# Nanobody substitutions against an LprI-like domain from Hydrogenophaga

The target is the lysozyme inhibitor LprI-like N-terminal domain-containing protein from Hydrogenophaga.

Target sequence: MRRLAALLCLSLVVTASAAQAPDDLPKDCAKAETQRQLTACAYRDFEHAQAAYAAVFRDLAAGLDTARRTLLRTAQKDWLEYRTSTCEFEASAVRGGSAEPMVRLQCQTRVTRERTNELRRQLNCPEGDLSCLRPVRP

Starting nanobody, numbered sequentially along the chain: QVQLQESGGGLVQPGGSLRLSCAASGTISKYGPVGWYRQAPGKERELVASILSGDGKLYAESVEGRFTISRDNVKNTLYLQMNSLKPEDTAMYYCRDLNSISWGQGTQVTVSS

In silico complex, binder last:
Amino acid sequence: MRRLAALLCLSLVVTASAAQAPDDLPKDCAKAETQRQLTACAYRDFEHAQAAYAAVFRDLAAGLDTARRTLLRTAQKDWLEYRTSTCEFEASAVRGGSAEPMVRLQCQTRVTRERTNELRRQLNCPEGDLSCLRPVRP
Amino acid sequence: QVQLQESGGGLVQPGGSLRLSCAASGTISKYGPVGWYRQAPGKERELVASILSGDGKLYAESVEGRFTISRDNVKNTLYLQMNSLKPEDTAMYYCRDLNSISWGQGTQVTVSS
């Protein structure tokens, strides 16, 4: 009695159905199902967050003289390095996995939105806030 | 901030190939994804392909299997290999590092019989 099961490992490579990734992001990211779709949605969210950041940064910088713009640029450089290191740390929990790009993008989105709010407060200073930088007329 | 310069566009017949290049003045992708976008006349700019910060790749479905994104870290250059070109691939193509707050001039790709 010997079963040579050629074990057909039918690995269920469930290729994610997905054999056919959509040509774009899903229209509704609440309906994203595959890791590829989820990562694409995270990419879109980061694009939007980065665009909002860039707009606020540009508006703030435009109102500053050269010396203050240099201080802002230095803060931006340091913040970009912080975002990189922080999101490398957060993504390390899933390093090598298919979700790693998504987790990194989600972290980058969160950190970027937080920074955008900080800069927006400078643009929309409440009356009497001494920590606000007032725009300098050219 | 990294400056990016696109090149390699041109006129090509349907079914043809082109290779786009993006030269950078500094290290690309240190801070985020870097990739290619395109904009056809009268349409919104759309993502074509991106290399993610974990070395993953993302392609628009309309180009998957036909286009390949890559980079050469020694030359500090991003590439887009475009095969089996179709008239609907006609657009201005832009390279972008998502940490950049501006767009470059782009390179025109025209696929016409």

All structures here are computed, and each effect comes from a model's assessment of the predicted interface, not from measurement.

## CDR1 and CDR2 beside the target's Tyr43

The first candidate is P33S in CDR1, where the binder's proline packs against the target's Tyr43, Phe46 and Leu105. Predicted binding is weaker, so the starting sequence remains the working design. Serine only grazes Tyr43 and Phe46, and the binder shifts, picking up hydrogen bonds to the target's Glu81 and Gln108. A polar hydroxyl may be a poor match for this hydrophobic patch.

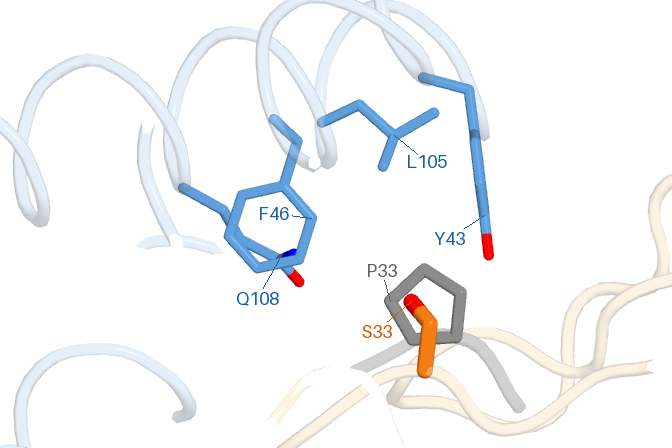
P33S near the target's Tyr43, Phe46 and Leu105, with the old side chain gray, the new one orange and target residues blue. Each close-up shows one of several predicted models, with close polar atoms joined by dashes; only those that persist from model to model count as bonds in the text.

L52A shortens a CDR2 leucine that rests on the target's Tyr43 and Pro101. Computed binding goes down sharply, and the model cannot place the binder reliably. A methyl group probably leaves too much of that surface uncovered.

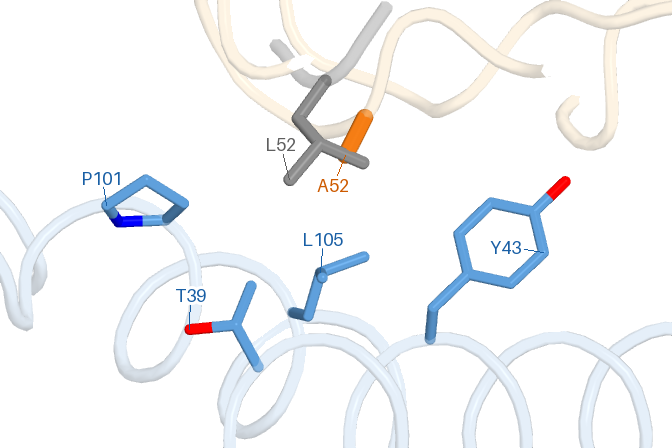
L52A with the target's Tyr43, Pro101 and Leu105.

## CDR2 and the CDR3 loop

The next candidate combines L52F, N99Y and I101S. Besides Leu52, it replaces the binder's Asn99, which hydrogen-bonds to the target's Arg83, and Ile101, which packs on the target's Ala54. Predicted binding is much weaker, with no dependable pose. The new rings could crowd the interface, but the blame cannot be assigned.

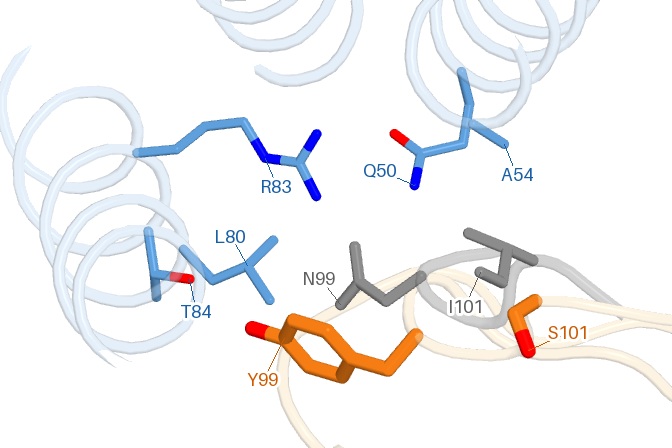
N99Y and I101S laid onto the earlier pose, near the target's Ala54, Leu80 and Arg83.

S50F, L58V and N99W also come together. The binder's Ser50 hydrogen-bonds to the target's Tyr43, its Leu58 packs on Ala40 and Tyr43, and its Asn99 bonds to Arg83. The set is predicted to weaken binding greatly, and no clear binding mode emerges. Trading small polar groups for large aromatics may cost both room and hydrogen bonds, though no substitution is isolated.

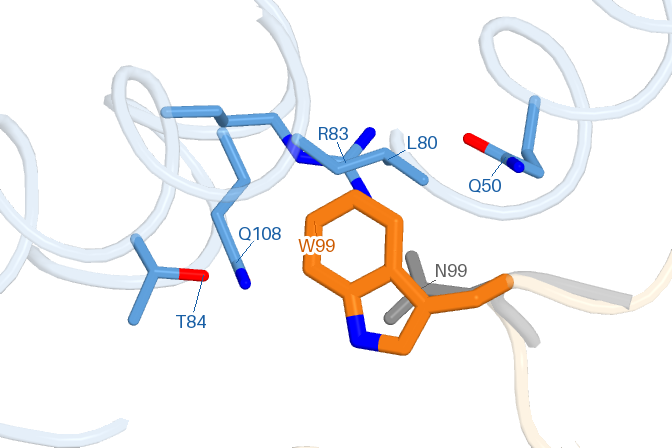
N99W laid onto the earlier pose, near the target's Gln50, Leu80 and Arg83.

I101V trims one carbon from the CDR3 side chain touching the target's Ala54. Computed binding goes down. The pose becomes uncertain, so there are no contacts to explain why so modest a change matters.

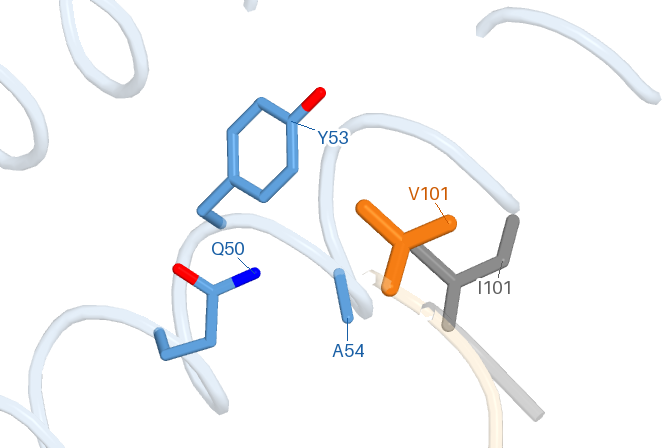
I101V beside the target's Gln50, Tyr53 and Ala54.

## Across the CDR1 and CDR2 surface

K30R, G32K and P33S rewrite part of CDR1. The binder's Lys30 has no lasting contact, Gly32 brushes the target's Gln108, and Pro33 sits on the hydrophobic patch. Predicted binding is far weaker, and the model settles on no pose. P33S alone cost less, which suggests that the other substitutions add to the loss.

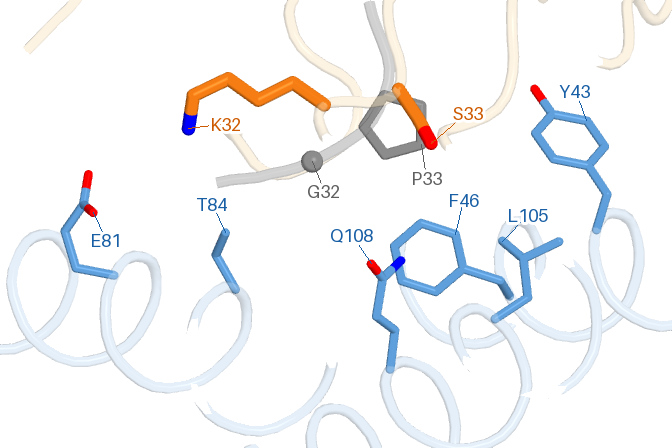
P33S and G32K near the target's Tyr43, Phe46 and Gln108.

L58Y puts a ring where the binder's leucine meets the target's Ala40 and Tyr43. This is predicted to weaken binding considerably. No trustworthy pose remains, but the longer, stiffer tyrosine may not fit against the helix. The working design is still the starting sequence.

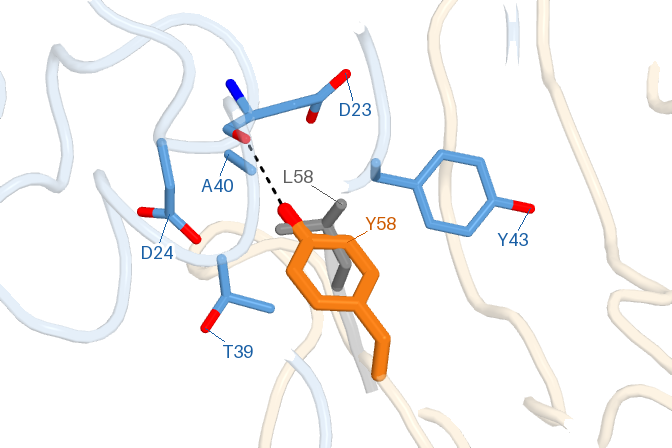
L58Y beside the target's Thr39, Ala40 and Tyr43.

Y31N, L52I and I101D span the three CDRs. The binder's Tyr31 skims the target's Thr84, Leu52 lies on Tyr43 and Pro101, and Ile101 touches Ala54. Computed binding goes up, and this becomes the working design.

In a shifted pose, Asn31 packs on Thr84, while Ile52 keeps the leucine's partners, adds Arg104 and Leu105, and makes a backbone hydrogen bond to Gln108. Asp101 has no stable partner. Elsewhere, the binder's Ser53 bonds to Gln108 and its Arg96 forms a salt bridge with the target's Glu47, while Pro33 leaves Tyr43 and Leu105. Isoleucine's branched shape plausibly suits the site, but the gain belongs to the trio.

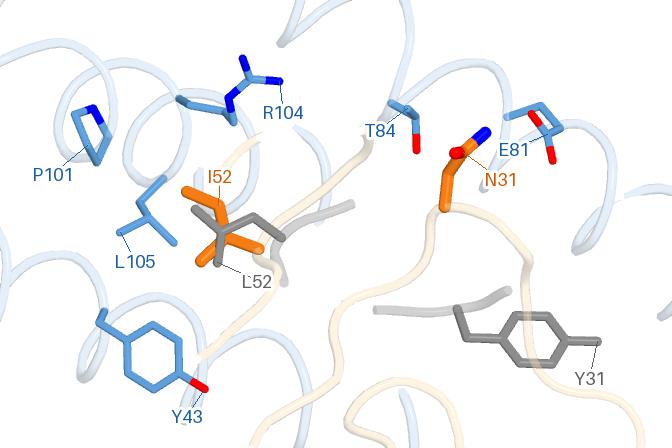
L52I and Y31N near the target's Tyr43, Thr84, Arg104 and Leu105, with the old binder laid onto the new pose.

## CDR2 facing the target's Arg104 and Gln108

S53T adds a methyl to the binder serine that now hydrogen-bonds to the target's Arg104 and Gln108. Predicted binding is weaker. Threonine merely packs on Gln108, and neighboring Ile52 loses its Arg104 contact and its backbone bond to Gln108. The extra bulk probably disturbs a closely fitted polar network.

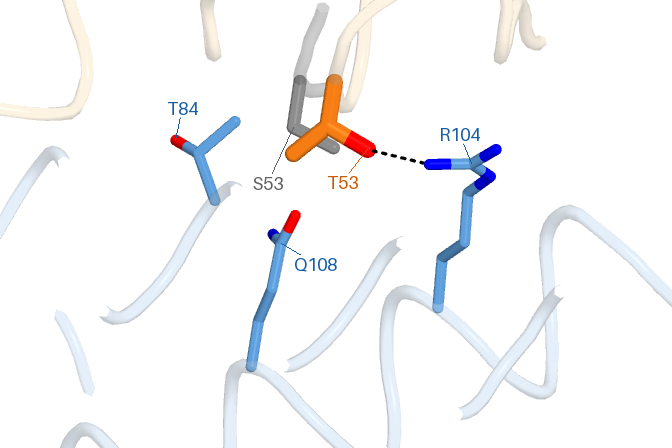
S53T with the target's Thr84, Arg104 and Gln108.

G56S gives a side chain to a binder glycine that just brushes the target's Arg104. Computed binding goes down. Serine hydrogen-bonds to the target's Glu100 and packs on Arg104, so the contacts do not explain the loss. Perhaps the loop needs a backbone shape that glycine adopts more easily.

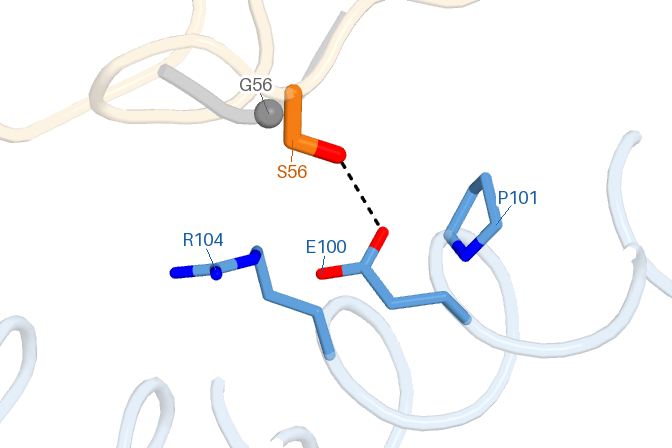
G56S near the target's Glu100, Pro101 and Arg104.

## CDR3 and CDR1 around the target's Gln50

S100T changes a CDR3 serine with no consistent target contact. It is predicted to strengthen binding and is carried forward. The threonine's backbone hydrogen-bonds to the target's Arg58, and the binder's Pro33 gains packing on the target's Gln50. Since the new bond comes from the backbone, the branched side chain may help by steadying the loop.

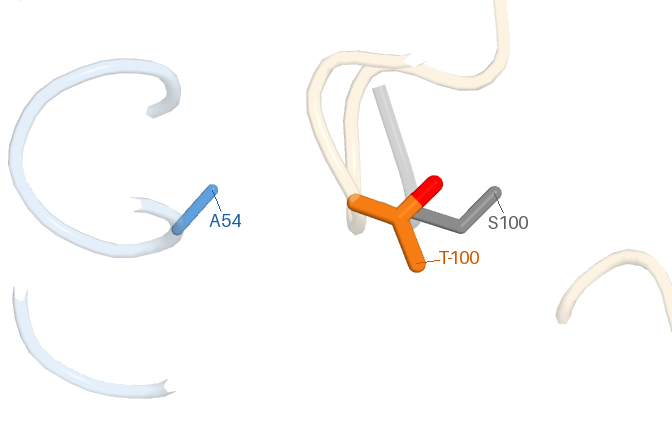
S100T near the target's Ala54.

P33A replaces the binder proline, which at this stage packs on the target's Phe46 and Gln50. Predicted binding is stronger, and alanine joins the working design. It keeps the Phe46 contact, while the binder's Asn31 now packs on the target's Leu80 and Glu81 and hydrogen-bonds to Thr84. Removing the ring may let CDR1 settle while keeping this position nonpolar. Serine would not offer the latter, although it was tried in a different background.

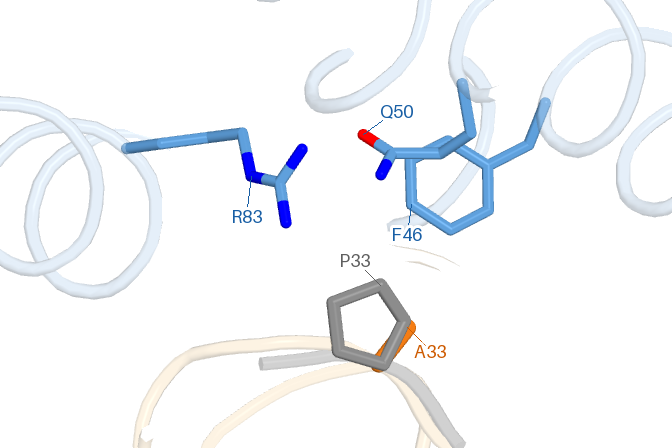
P33A with the target's Phe46, Gln50 and Arg83.

T100W swaps out the binder threonine whose backbone bonds to the target's Arg58. Computed binding drops steeply. Tryptophan packs on the target's Gln76 and Leu80, and new bonds to Arg83 appear elsewhere. However, the Arg58 bond is gone, as are binder Ile52's bond to Gln108 and binder Leu98's packing on Gln50. Accommodating the large ring seems to unsettle contacts well beyond its own site.

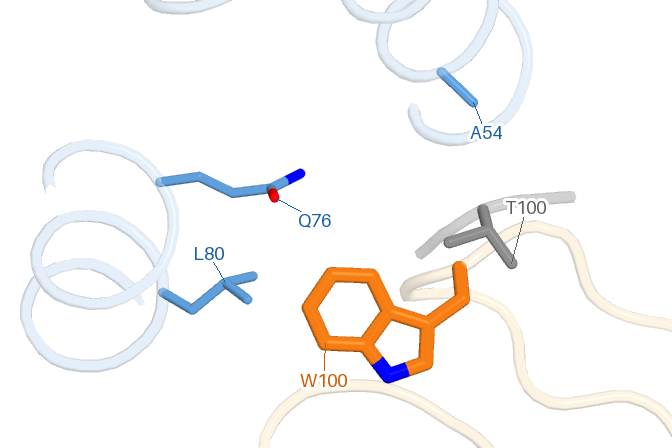
T100W near the target's Ala54, Gln76 and Leu80.

## The CDR2 serines and their neighbors

S53Y replaces the binder's hydrogen-bonding partner for the target's Arg104 and Gln108. Predicted binding is much weaker. Tyrosine bonds to and packs on Arg104 but loses Gln108, and the pose moves, taking the binder's Ala33 off the target's Phe46. As with threonine, the likely trouble is too little room.

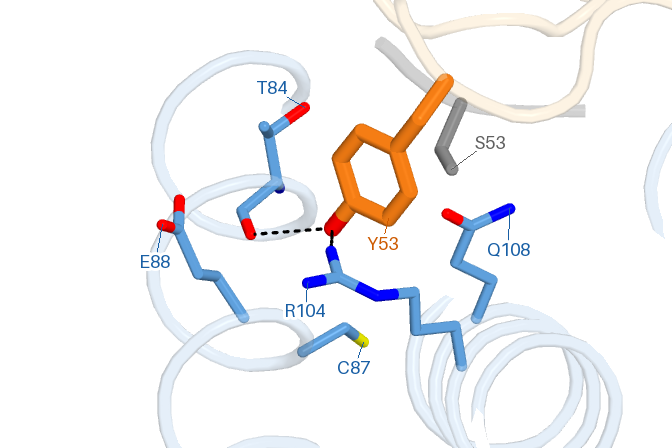
S53Y near the target's Thr84, Arg104 and Gln108, with the old binder laid onto the new pose.

Another candidate joins I52M, S53E and L98V. The binder's Ile52 covers the target's Tyr43, Arg104 and Leu105 and bonds to Gln108, Ser53 bonds to Arg104 and Gln108, and Leu98 packs on Phe46 and Gln50 with a backbone bond to the latter. Together they are predicted to weaken binding substantially.

The pose shifts, and both Met52 and Val98 keep hydrophobic contacts but lose those backbone bonds. Glu53 hydrogen-bonds to the target's Thr84, Arg104 and Gln108, evidently without compensating. The displacement may matter more than the new bonds, but no single substitution can be blamed.

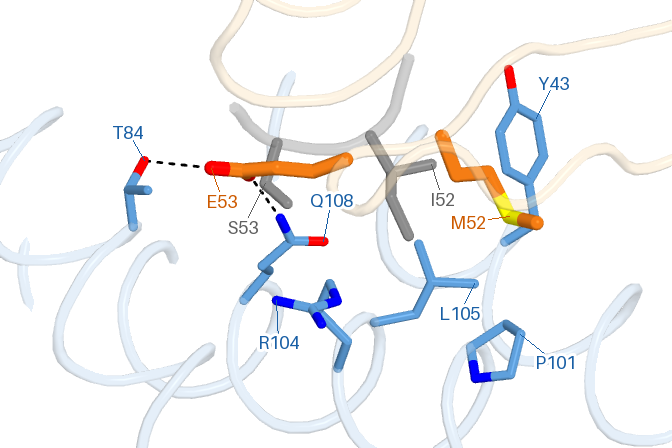
I52M and S53E with the target's Tyr43, Thr84, Arg104 and Gln108.

S50N enlarges the binder serine that packs against and hydrogen-bonds to the target's Tyr43. Computed binding goes down a long way. Asparagine keeps both interactions, while in CDR3 Asn99 gains a bond to the target's Gln50 and Asp101 leaves the target's Ala51. These changes hardly account for the size of the effect, though a tight fit around Tyr43 is a reasonable guess.

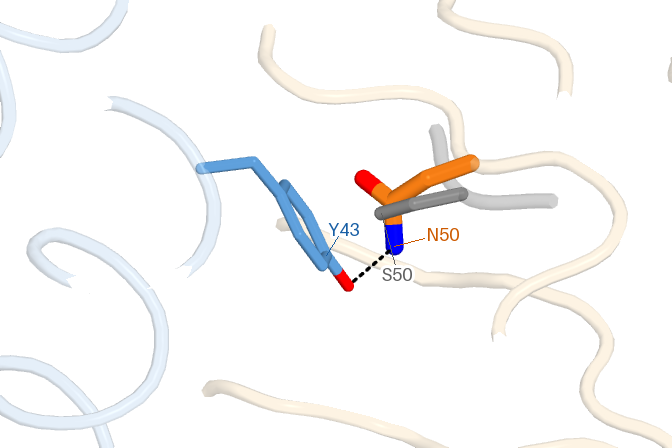
S50N beside the target's Tyr43.

## Loop positions near the target's Leu80

G32E introduces a charge at a CDR1 glycine lying lightly against the target's Leu80 and Arg83. Predicted binding is essentially unchanged, and the working design keeps glycine. Glutamate only grazes Leu80 and forms no salt bridge with Arg83, so it apparently has little to contribute.

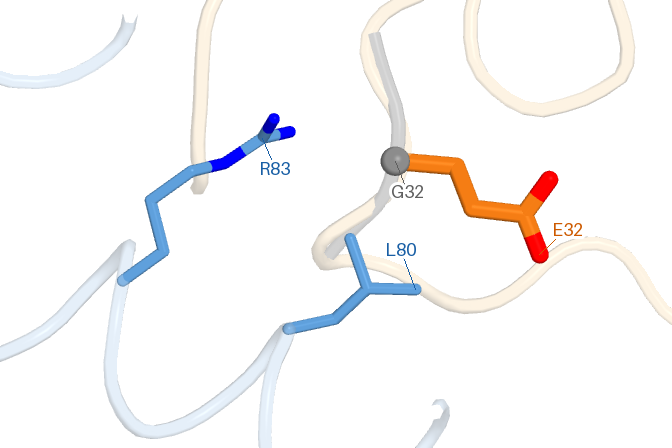
G32E near the target's Leu80 and Arg83.

L58D, N99H and D101Y are made together. The binder's Leu58 packs on the target's Tyr43, Asn99 lightly touches Gln50, Tyr53, Ala54, Gln76 and Leu80, and Asp101 rests on Ala51. Predicted binding is far weaker, and the model finds no convincing arrangement. Burying a charge against Tyr43 is a plausible cause, but the CDR3 changes may contribute too.

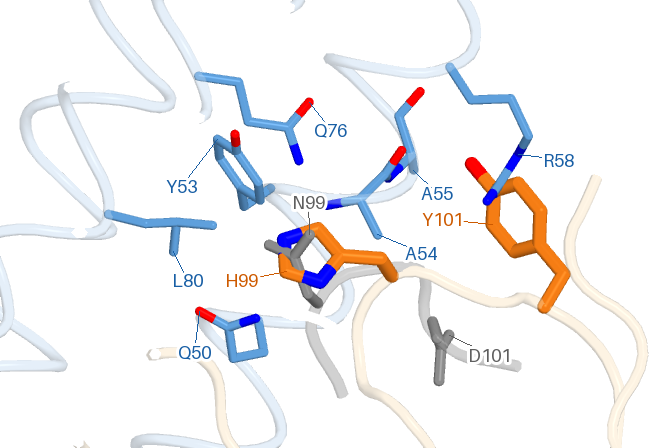
N99H and D101Y laid onto the earlier pose, near the target's Gln50, Ala54 and Leu80.

## The whole interface

The best design carries Y31N, P33A, L52I, S100T and I101D. Its predicted binding is much stronger than the starting nanobody's, and its interface is modelled with confidence.

Final sequence: QVQLQESGGGLVQPGGSLRLSCAASGTISKNGAVGWYRQAPGKERELVASIISGDGKLYAESVEGRFTISRDNVKNTLYLQMNSLKPEDTAMYYCRDLNTDSWGQGTQVTVSS

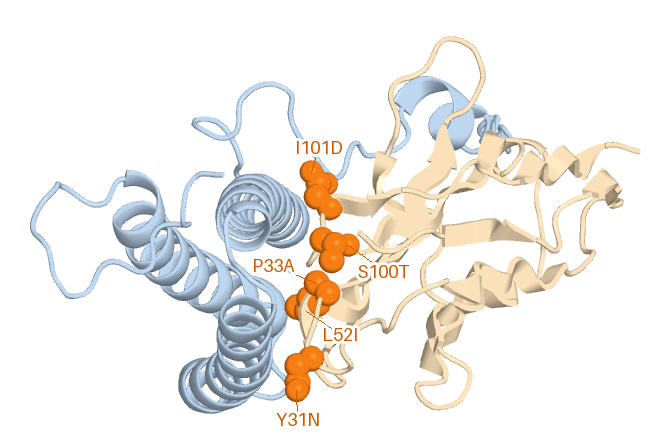
The final complex, with the target pale blue, the binder pale orange and side chains that differ from the start as orange spheres.

The predictions favor a binder built around the target's Tyr43. The binder's Leu47, Ile52 and Leu58 pack on it, while Tyr37 and Ser50 hydrogen-bond to it. Position 50 appears to need a small polar side chain, and positions 52 and 58 medium-sized aliphatic ones. Nearby, the target's Phe46 is covered by the binder's Leu98 and a small nonpolar Ala33.

Polar contacts surround this core. The binder's Ser53 bonds to the target's Arg104 and Gln108, Asn31 to Thr84, and the Thr100 backbone to the target's Arg58, so compact residues are favored here. The binder's Arg96 and Glu61 form salt bridges with the target's Glu47 and Arg36, although neither was varied and Glu61 also lies near the like-charged Asp24.

The predictions argue against enlarging binder positions 50, 53 or 58, shrinking 52 to alanine, placing tryptophan at 100, or putting serine at 33 or 56. Every candidate that introduces an aromatic side chain has much weaker predicted binding, though several carry other substitutions too. On this surface, the model favors small changes that preserve the close fit over bulky groups that add contacts of their own.